Scientist: The target is a phosphohydrolase from Bacteroidota, and the site is awkward: exposed aromatic rings and a greasy patch sit beside serine-rich loop and acidic groups. A binder has to cover the greasy parts without leaving the polar ones unsatisfied. These are the two chains.

Target sequence: MNIDPIEIIKRFYSPSGLLYALLVKHSADVANLAVEVVRKHPELGADEQFVREAAMLHDIGVCRTDAPDIYCFGTEPYIRHGFLGAEMLREIGLPMHARVAERHTGTGLTPEVLAEKGIILPPGIYTPQSIEEKIVCFADKFFSKSNPDRMKSPDKIRKSMAKYGEESVKRWDDMYALFG

Starting binder: LAEFVKRFSDAQLERMVERGKRALDRRKDEVRAAGGKPFKDAEVRAIIRLINALHDELWRREQARQ

Predicted structure:
Amino acid sequence: MNIDPIEIIKRFYSPSGLLYALLVKHSADVANLAVEVVRKHPELGADEQFVREAAMLHDIGVCRTDAPDIYCFGTEPYIRHGFLGAEMLREIGLPMHARVAERHTGTGLTPEVLAEKGIILPPGIYTPQSIEEKIVCFADKFFSKSNPDRMKSPDKIRKSMAKYGEESVKRWDDMYALFG
Amino acid sequence: LAEFVKRFSDAQLERMVERGKRALDRRKDEVRAAGGKPFKDAEVRAIIRLINALHDELWRREQARQ
């Protein structure tokens, strides 16, 4: 089923605003790379249209977080943006897109990562499970909202995963072997 | 701040956005020249909050016109 991610984003973001410009740029870059991965790996059987939609919506919860370098003055820690986006998407009847959003942070927020970082979330799965969820999570690592004109190298991404522990680095290596 | 911006016309809000963006750029440059990080500066943050409130009110008015 086709939805219009831009119209959904506009329900929560002022389209002339500074944050909207950064969000849409980032989300489009992630969507384009994610679709490239789908097209380069037809054996994976991923749903291209869903991947495009989910990538466009994956960061919709950012407006609820405290991230002043991207013009956000919400009250929540940035690490929760995936969970918050999932709540927003479920409220509007998009539970599969919500799963992508809540599962995309790092290489997934396992119970071990949540405990180590002191992150409190309701019971649930916060690691990518479906092939589409994994593709969006993978593509997302290449693009920063705070430095939008640059695509990260795989080595830089790998180093950044170390802040989540060695298992997060291994999950990145697995993703890179599959989609790289 | 959300209530404050409602007292102005569309034209006033648009001009305040433009002035705010110029002030934001100037203050970011001042902070960088002093060796600081713009997004940690209280004045930079205050200007961004104002710009956000201005854009939000303009968008609210646009939605109300449909």
């Amino acid at each position: 089923m086709n939805i219009d991610p831009i119209e959904i984003i506009k329900r929560f973001y002022s389209p002339s605003g500074l944050l909207y410009a950064l969000l849409v740029k980032h989300s489009a870059d992630v969507a384009n790379l994610a679709v490239e991965v789908v097209r380069k790996h037809p054996e994976l059987g991923a749903d291209e249209q869903f991947v495009r939609e989910a990538a466009m919506l994956h960061d919709i919860g950012v407006c609820r977080t405290d991230a002043p370098d991207i013009y956000c003055f919400g009250t929540e820690p940035y690490i929760r943006h995936g969970f918050l986006g999932a709540e927003m998407l479920r409220e509007i009847g998009l539970p599969m897109h919500a799963r992508v959003a809540e599962r995309h942070t790092g290489t997934g927020l396992t119970p071990e990562v949540l405990a180590e970082k002191g992150i409190i979330l309701p019971p649930g799965i916060y690691t990518p499970q479906s092939i589409e969820e994994k593709i969006v999570c993978f593509a997302d690592k290449f693009f920063s909202k705070s430095n939008p004109d640059r695509m990260k190298s795989p080595d830089k991404i790998r180093k950044s995963m170390a802040k989540y522990g060695e298992e997060s680095v291994k999950r990145w290596d697995d993703m890179y072997a599959l989609f790289g | 701040l959300a209530e404050f911006v409602k007292r102005f016309s569309d034209a006033q809000l648009e001009r305040m956005v433009e002035r705010g963006k110029r002030a934001l750029d100037r203050r970011k440059d001042e902070v960088r020249a002093a060796g600081g990080k713009p997004f940690k500066d209280a004045e930079v943050r205050a200007i961004i909050r104002l710009i956000n409130a201005l854009h939000d009110e303009l968008w609210r008015r646009e939605q109300a016109r449909q």

Colleague: The starting binder meets that mixture mostly with its helix 3. Its Ile48 lies against the target's Tyr71 and Phe73, and its Ile51 covers the target's Leu18. Further along, binder residues His55, Asp56 and Trp59 hydrogen-bond around the target's Ser16, Ser14 and Lys10. Structures and effects alike come from computation, not from experiment, so whether any of these designs really binds is unknown.

Scientist: Start with H55Y, on helix 3. How does this mutant bind compared with the reference, which for now is the starting binder?

Colleague: It is predicted to bind more weakly, so the reference stays. His55 hydrogen-bonds to the target's Ser16, through both side chain and backbone of that serine, and rests on Ser16 and Gly17. Tyr55 has no reliably modelled position. Tyrosine is bulkier, and probably fits less well against these small loop residues.

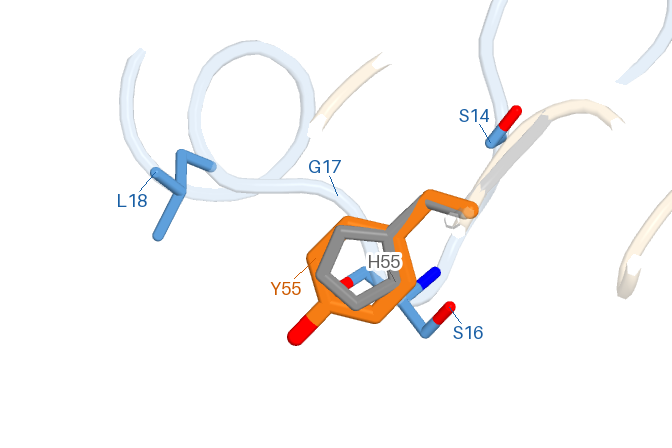
Close-up of H55Y laid onto the earlier design's pose, with the old side chain gray, the new one orange, and the target's Ser14, Ser16, Gly17 and Leu18 blue. Dashes in these pictures mark polar contacts in a single prediction; the text follows the consensus of the predictions, so the two can differ.

Scientist: Next is I48A, also on helix 3, facing the target's two aromatics. Does the edit make this a better binder?

Colleague: Yes, a far better one by prediction, and I48A is carried into the reference. Ala48 still touches the target's Tyr71 and Phe73, but the whole pose shifts. Binder Leu24 now reaches Tyr71, and binder Lys28 hydrogen-bonds to the backbone of the target's Asp69. Some contacts go, including Ile51 on Leu18. The smaller side chain probably leaves room for helix 2 to come into play.

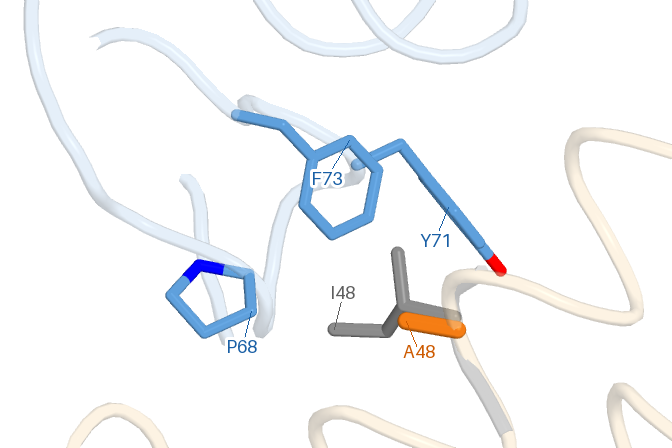
Close-up of I48A, with the old binder laid onto the new pose and the target's Pro68, Tyr71 and Phe73 drawn.

Scientist: With Ala48 in place, take N52L, one turn further along helix 3. Is that mutant a stronger or weaker binder?

Colleague: Weaker, by prediction, and the reference keeps Asn52. Both Asn52 and Leu52 lie against the target's Phe73, so the listed contacts don't explain the drop. Trading a polar side chain for a greasy one may be what costs here, but that is only an inference.

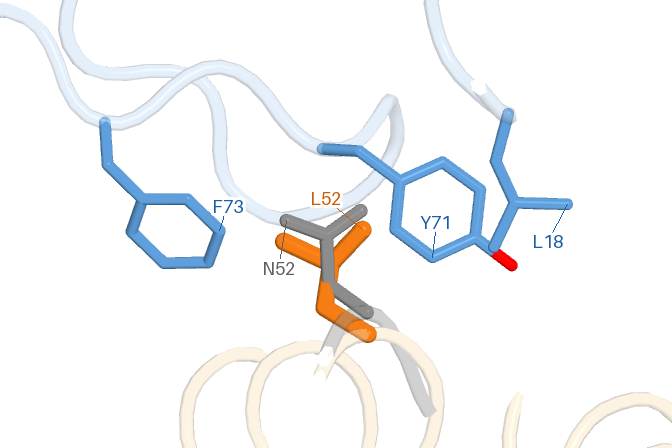
Close-up of N52L, with the target's Leu18, Tyr71 and Phe73 drawn.

Scientist: And L54S? That helix 3 residue has no lasting contact with the target. What happens to binding?

Colleague: It likely goes down, so Leu54 stays. Ser54 doesn't meet the target either, so the effect is indirect. Two hydrogen bonds from helix 2 disappear, binder Lys28 to the backbone of the target's Asp69 and binder Arg32 to the target's Ser146, while binder Phe39 gains contact with Pro68. Perhaps the greasy leucine helps hold the binder's own shape, though the contacts cannot show that.

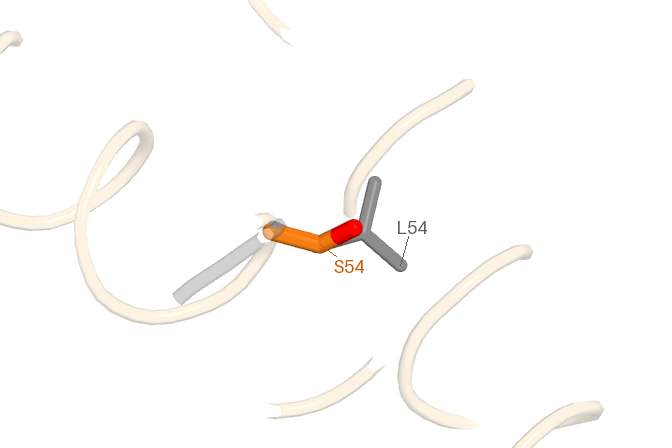
Close-up of L54S, where no target residue is close enough to be drawn.

Scientist: Now L24V on helix 2, at the residue that reaches the target's Tyr71. Does it help, hurt, or stay neutral?

Colleague: It hurts, and badly, in the predictions; Leu24 is kept. Leucine rests against the target's Tyr71, whereas Val24 only grazes it. Valine is smaller, so it probably covers less of the ring. Binder Arg32 picks up a hydrogen bond to the backbone of the target's Ser146, but that doesn't make up for it.

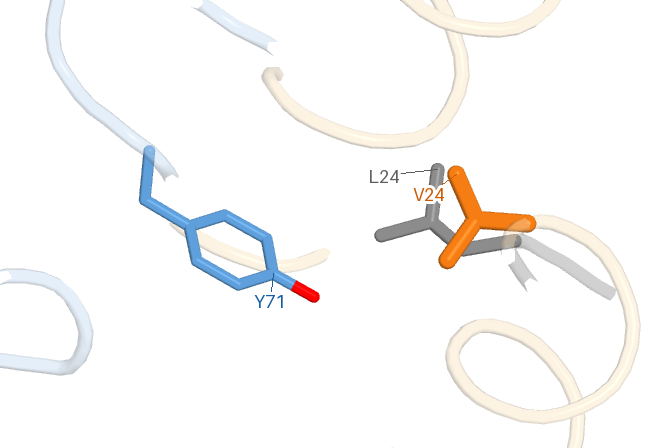
Close-up of L24V, with the target's Tyr71 drawn.

Scientist: Then a double mutant on helix 3, A48Y with H55I. Could it cost the binder some of its grip?

Colleague: Yes, the predicted grip loosens a great deal, and neither edit is kept. Ala48 lies on the target's Tyr71 and Phe73; His55 hydrogen-bonds to the backbone of Ser16 and touches Leu18. Neither new side chain can be placed with confidence. A large ring at 48 may crowd the site, and isoleucine cannot replace histidine's side-chain hydrogen bond, but the pair doesn't show which matters more.

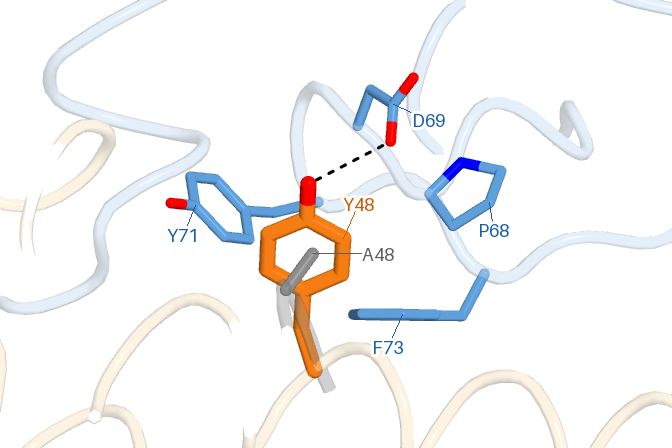
Close-up of A48Y, with the target's Pro68, Asp69, Tyr71 and Phe73 drawn.

Scientist: What about R45K, which keeps the positive charge on helix 3? How does it bind compared with the reference?

Colleague: More weakly, according to the predictions, so Arg45 remains. The modelled contacts are the same before and after: a salt bridge with the target's Asp66 and contact with its Pro68. They give no reason for the loss, and matching charge is evidently not the whole story.

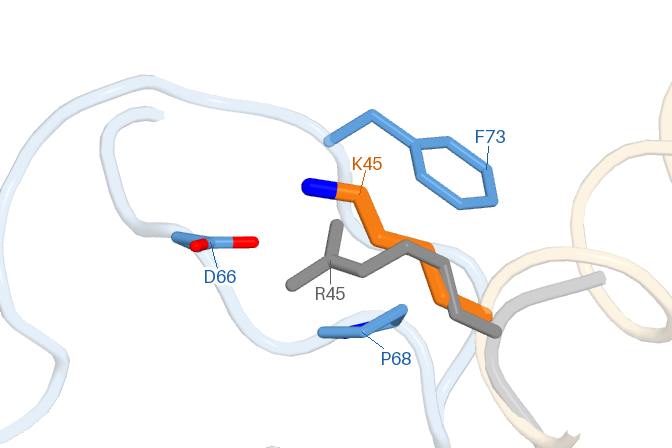
Close-up of R45K, with the target's Asp66, Pro68 and Phe73 drawn.

Scientist: On helix 2, K21D reverses a charge. Does it make this a better binder?

Colleague: No, a much worse one is predicted, and Lys21 stays. In this reference the lysine makes only light contact with the target's Leu18 and Tyr71, and the position of Asp21 is uncertain. Losing the positive charge is a plausible cause, since so little direct contact is at stake.

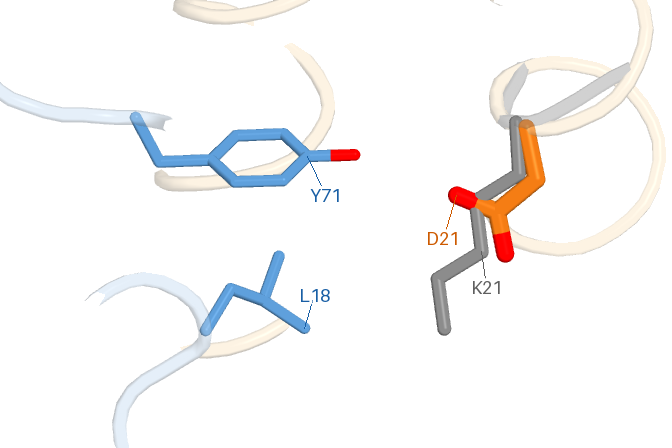
Close-up of K21D laid onto the earlier design's pose, with the target's Leu18 and Tyr71 drawn.

Scientist: Two helix 2 edits together now, V17A and R32E. Is this mutant stronger or weaker than the reference?

Colleague: Far stronger, by prediction, so both edits join I48A in the reference. Residue 17 has no lasting target contact before or after, and Glu32 gives up Arg32's hydrogen bond to the target's Ser146. The pose shifts: binder Lys21 now lies against Leu18, Lys28 hydrogen-bonds to Tyr71 instead of the backbone of Asp69, and Phe39 touches Asp69. The gain seems to come through that rearrangement, and neither edit can be credited alone.

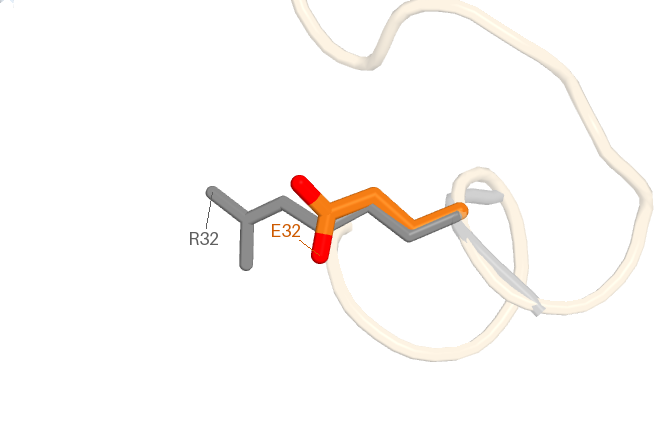
Close-up of R32E, with the old binder laid onto the new pose and no target residue close enough to be drawn.

Scientist: Lys21 has a firmer contact in this new reference, so K21D is worth asking again. What happens to binding?

Colleague: It likely goes down sharply, and Lys21 is kept. Asp21 loses the contact with the target's Leu18, and binder Leu24 also comes away from Tyr71. Aspartate is shorter and carries the opposite charge, so it probably replaces neither the lysine's reach nor its charge.

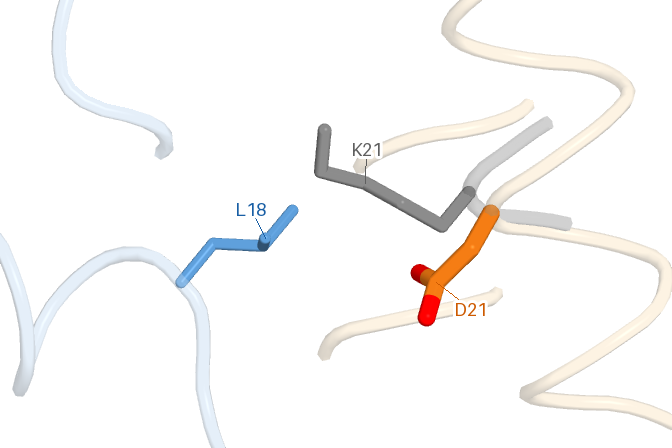
Close-up of K21D in the newer reference, with the target's Leu18 drawn.

Scientist: Back to helix 3 with R45L, which removes the charge altogether. Helps, hurts, or neutral?

Colleague: Neutral: the predictions put it about level, and the reference keeps Arg45. The arginine touches the target's Pro68, while Leu45 rests on Phe73 instead. One contact seems to stand in for the other, which suits a greasy side chain beside an aromatic ring.

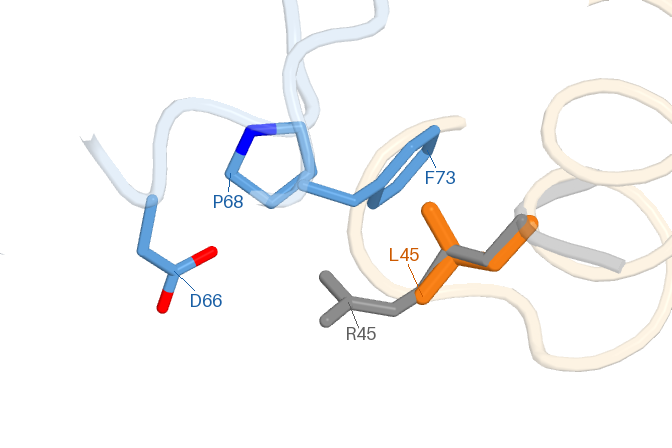
Close-up of R45L, with the target's Asp66, Pro68 and Phe73 drawn.

Scientist: Now K28A on helix 2 together with D56P on helix 3. Could this pair cost the binder some of its grip?

Colleague: Yes, much of it, by prediction, so both original residues stay. Lys28 hydrogen-bonds to the target's Tyr71 and Asp56 to its Ser14. Neither replacement has a dependable position, and neither side chain can form such a bond. Proline also tends to disrupt helices, but the two effects aren't separated here.

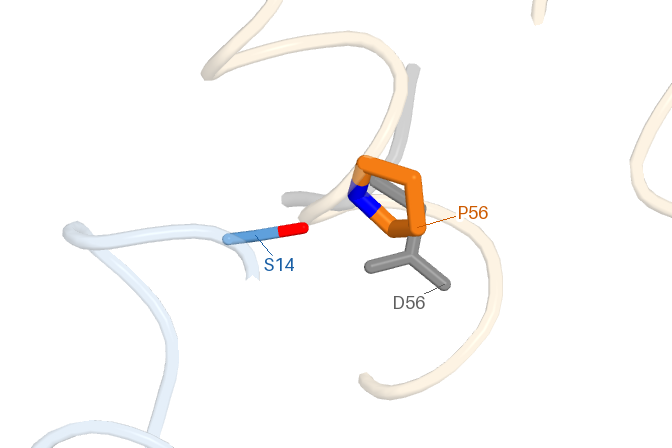
Close-up of D56P laid onto the earlier design's pose, with the target's Ser14 drawn.

Scientist: Another helix 2 pair: L24V with E32K. How does that mutant bind compared with the reference?

Colleague: It is predicted to bind more weakly, and neither edit is kept. Val24 still rests on the target's Tyr71, and residue 32 has no lasting target contact either way. Binder Lys28 and Arg45 gain contacts with Asp69 and Asp66, but hydrogen bonds from His55 to Ser16, Asp56 to Ser14 and Trp59 to the backbone of Lys10 are lost. Those losses probably outweigh the gains; which edit causes them is unclear.

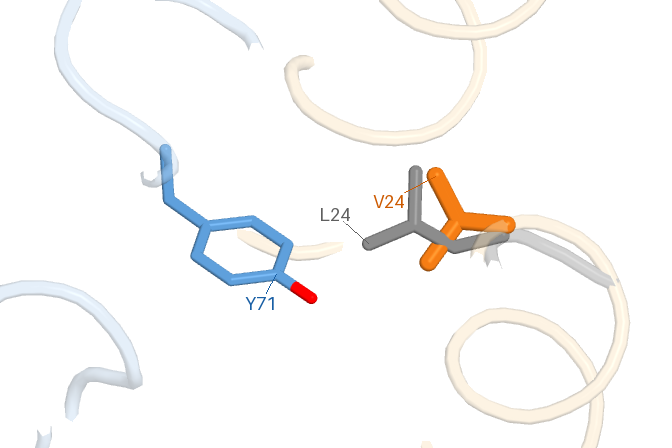
Close-up of L24V, with the old binder laid onto the new pose and the target's Tyr71 drawn.

Scientist: Consider I51N, on helix 3 against the target's Leu18. Is the result a better binder?

Colleague: No, a far worse one in the predictions, so Ile51 stays. The isoleucine covers Leu18; Asn51 makes no lasting contact with the target. A polar side chain is probably a poor partner for that greasy residue. Binder Leu24 also loses Tyr71, and Asp56 loses its hydrogen bond to Ser14.

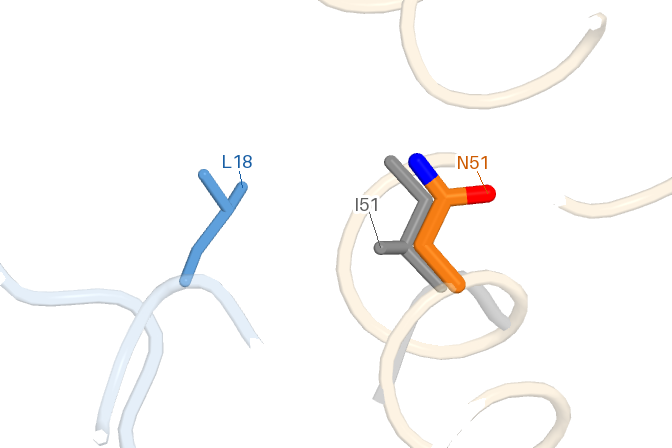
Close-up of I51N, with the target's Leu18 drawn.

Scientist: K21Y puts an aromatic ring on helix 2 where the lysine sits. Stronger or weaker?

Colleague: Much weaker, by prediction, and Lys21 is retained. That comes despite Tyr21 keeping the contact with the target's Leu18 and adding a hydrogen bond to the backbone of Ser16. Binder Leu24 loses Tyr71, and Asp56 loses its bond to Ser14. As with aspartate, the positive charge is gone, which may be part of the cost.

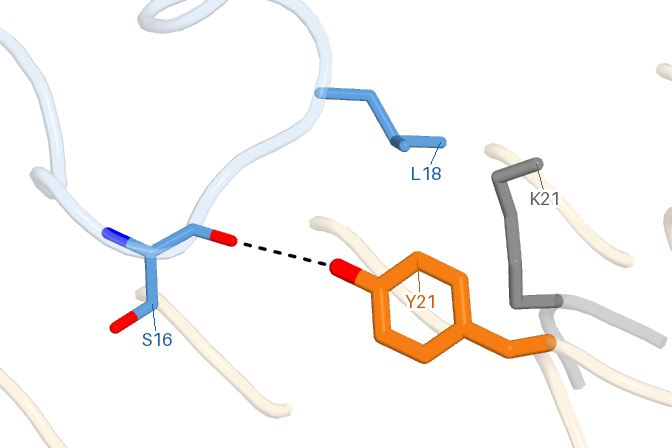
Close-up of K21Y, with the target's Ser16 and Leu18 drawn.

Scientist: And K28M with E32A, both on helix 2? What happens to binding?

Colleague: It likely drops a long way, so neither edit is adopted. Lys28 hydrogen-bonds to the target's Tyr71; Met28 makes no lasting contact. Residue 32 stays clear of the target in both versions. The lost hydrogen bond is a likely contributor, since methionine's side chain is greasy, but E32A isn't tested separately.

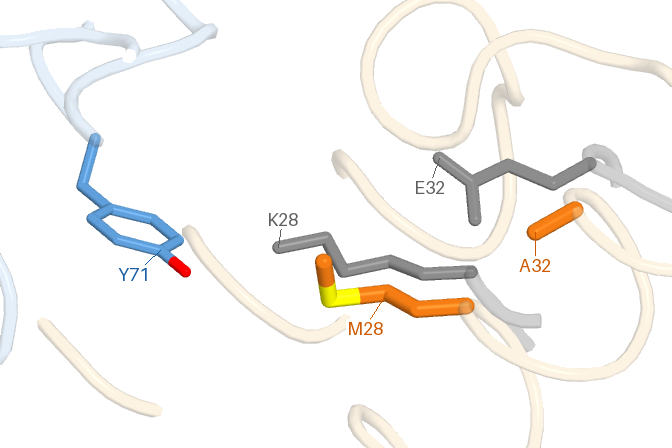
Close-up of K28M and E32A, with the target's Tyr71 drawn.

Scientist: Then K21D with R45L, joining two edits already seen singly. Helps, hurts, or neutral?

Colleague: It hurts, severely, in the predictions, and the reference is unchanged. Asp21 scarcely meets the target's Leu18, while Leu45 again swaps Pro68 for Phe73. Against this same reference R45L alone is about level and K21D alone is far worse, so the aspartate probably accounts for most of the damage.

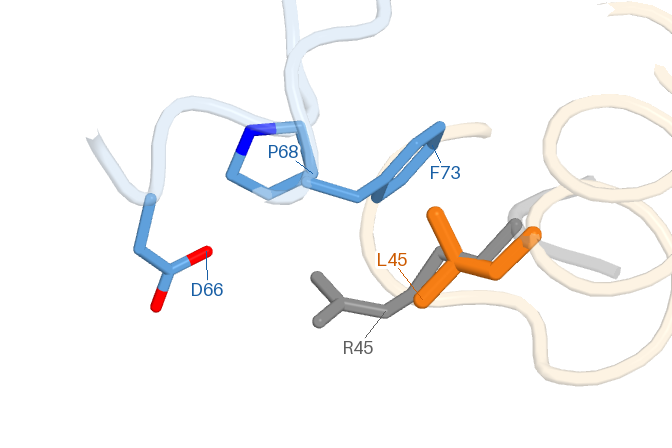
Close-up of R45L, with the target's Asp66, Pro68 and Phe73 drawn.

Scientist: Which design stands as the overall best?

Colleague: The one carrying V17A, R32E and I48A, predicted to be far better than the starting binder.

Final binder: LAEFVKRFSDAQLERMAERGKRALDRRKDEVEAAGGKPFKDAEVRAIARLINALHDELWRREQARQ

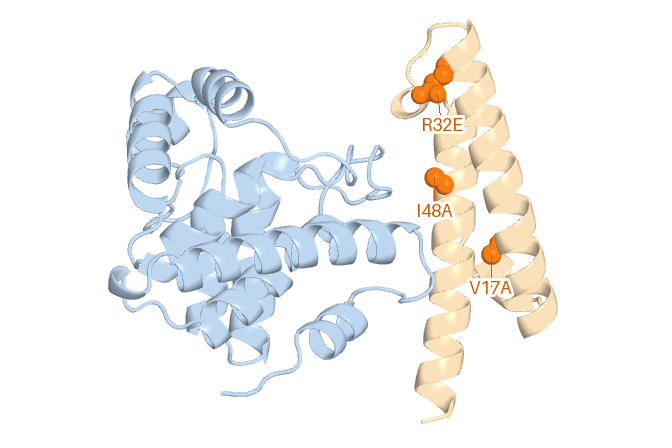
The whole final complex, target pale blue and binder pale orange, with the side chains that differ from the start as orange spheres.

Scientist: So what does this target want from a binder?

Colleague: The predictions favor a small residue at 48, against the target's Tyr71 and Phe73: alanine beats isoleucine clearly, and tyrosine fails, though only alongside H55I. They favor greasy side chains at 24, facing Tyr71, and at 51, facing Leu18. Valine at 24 falls short, and polar asparagine at 51 should be avoided.

Position 21 wants lysine; aspartate and tyrosine both do badly there. Asn52 and His55 are best left alone, as is Leu54, even without target contact. Lys28 and Asp56 appear useful for their hydrogen bonds to Tyr71 and Ser14, but they are changed only in pairs. Position 45 is more forgiving: leucine matches arginine in the later reference, though lysine is worse in the earlier one.

V17A and R32E help as a pair, with their shares unknown. Phe39, Arg49 and Trp59 also touch the target, but are never varied, so keeping them is the cautious choice.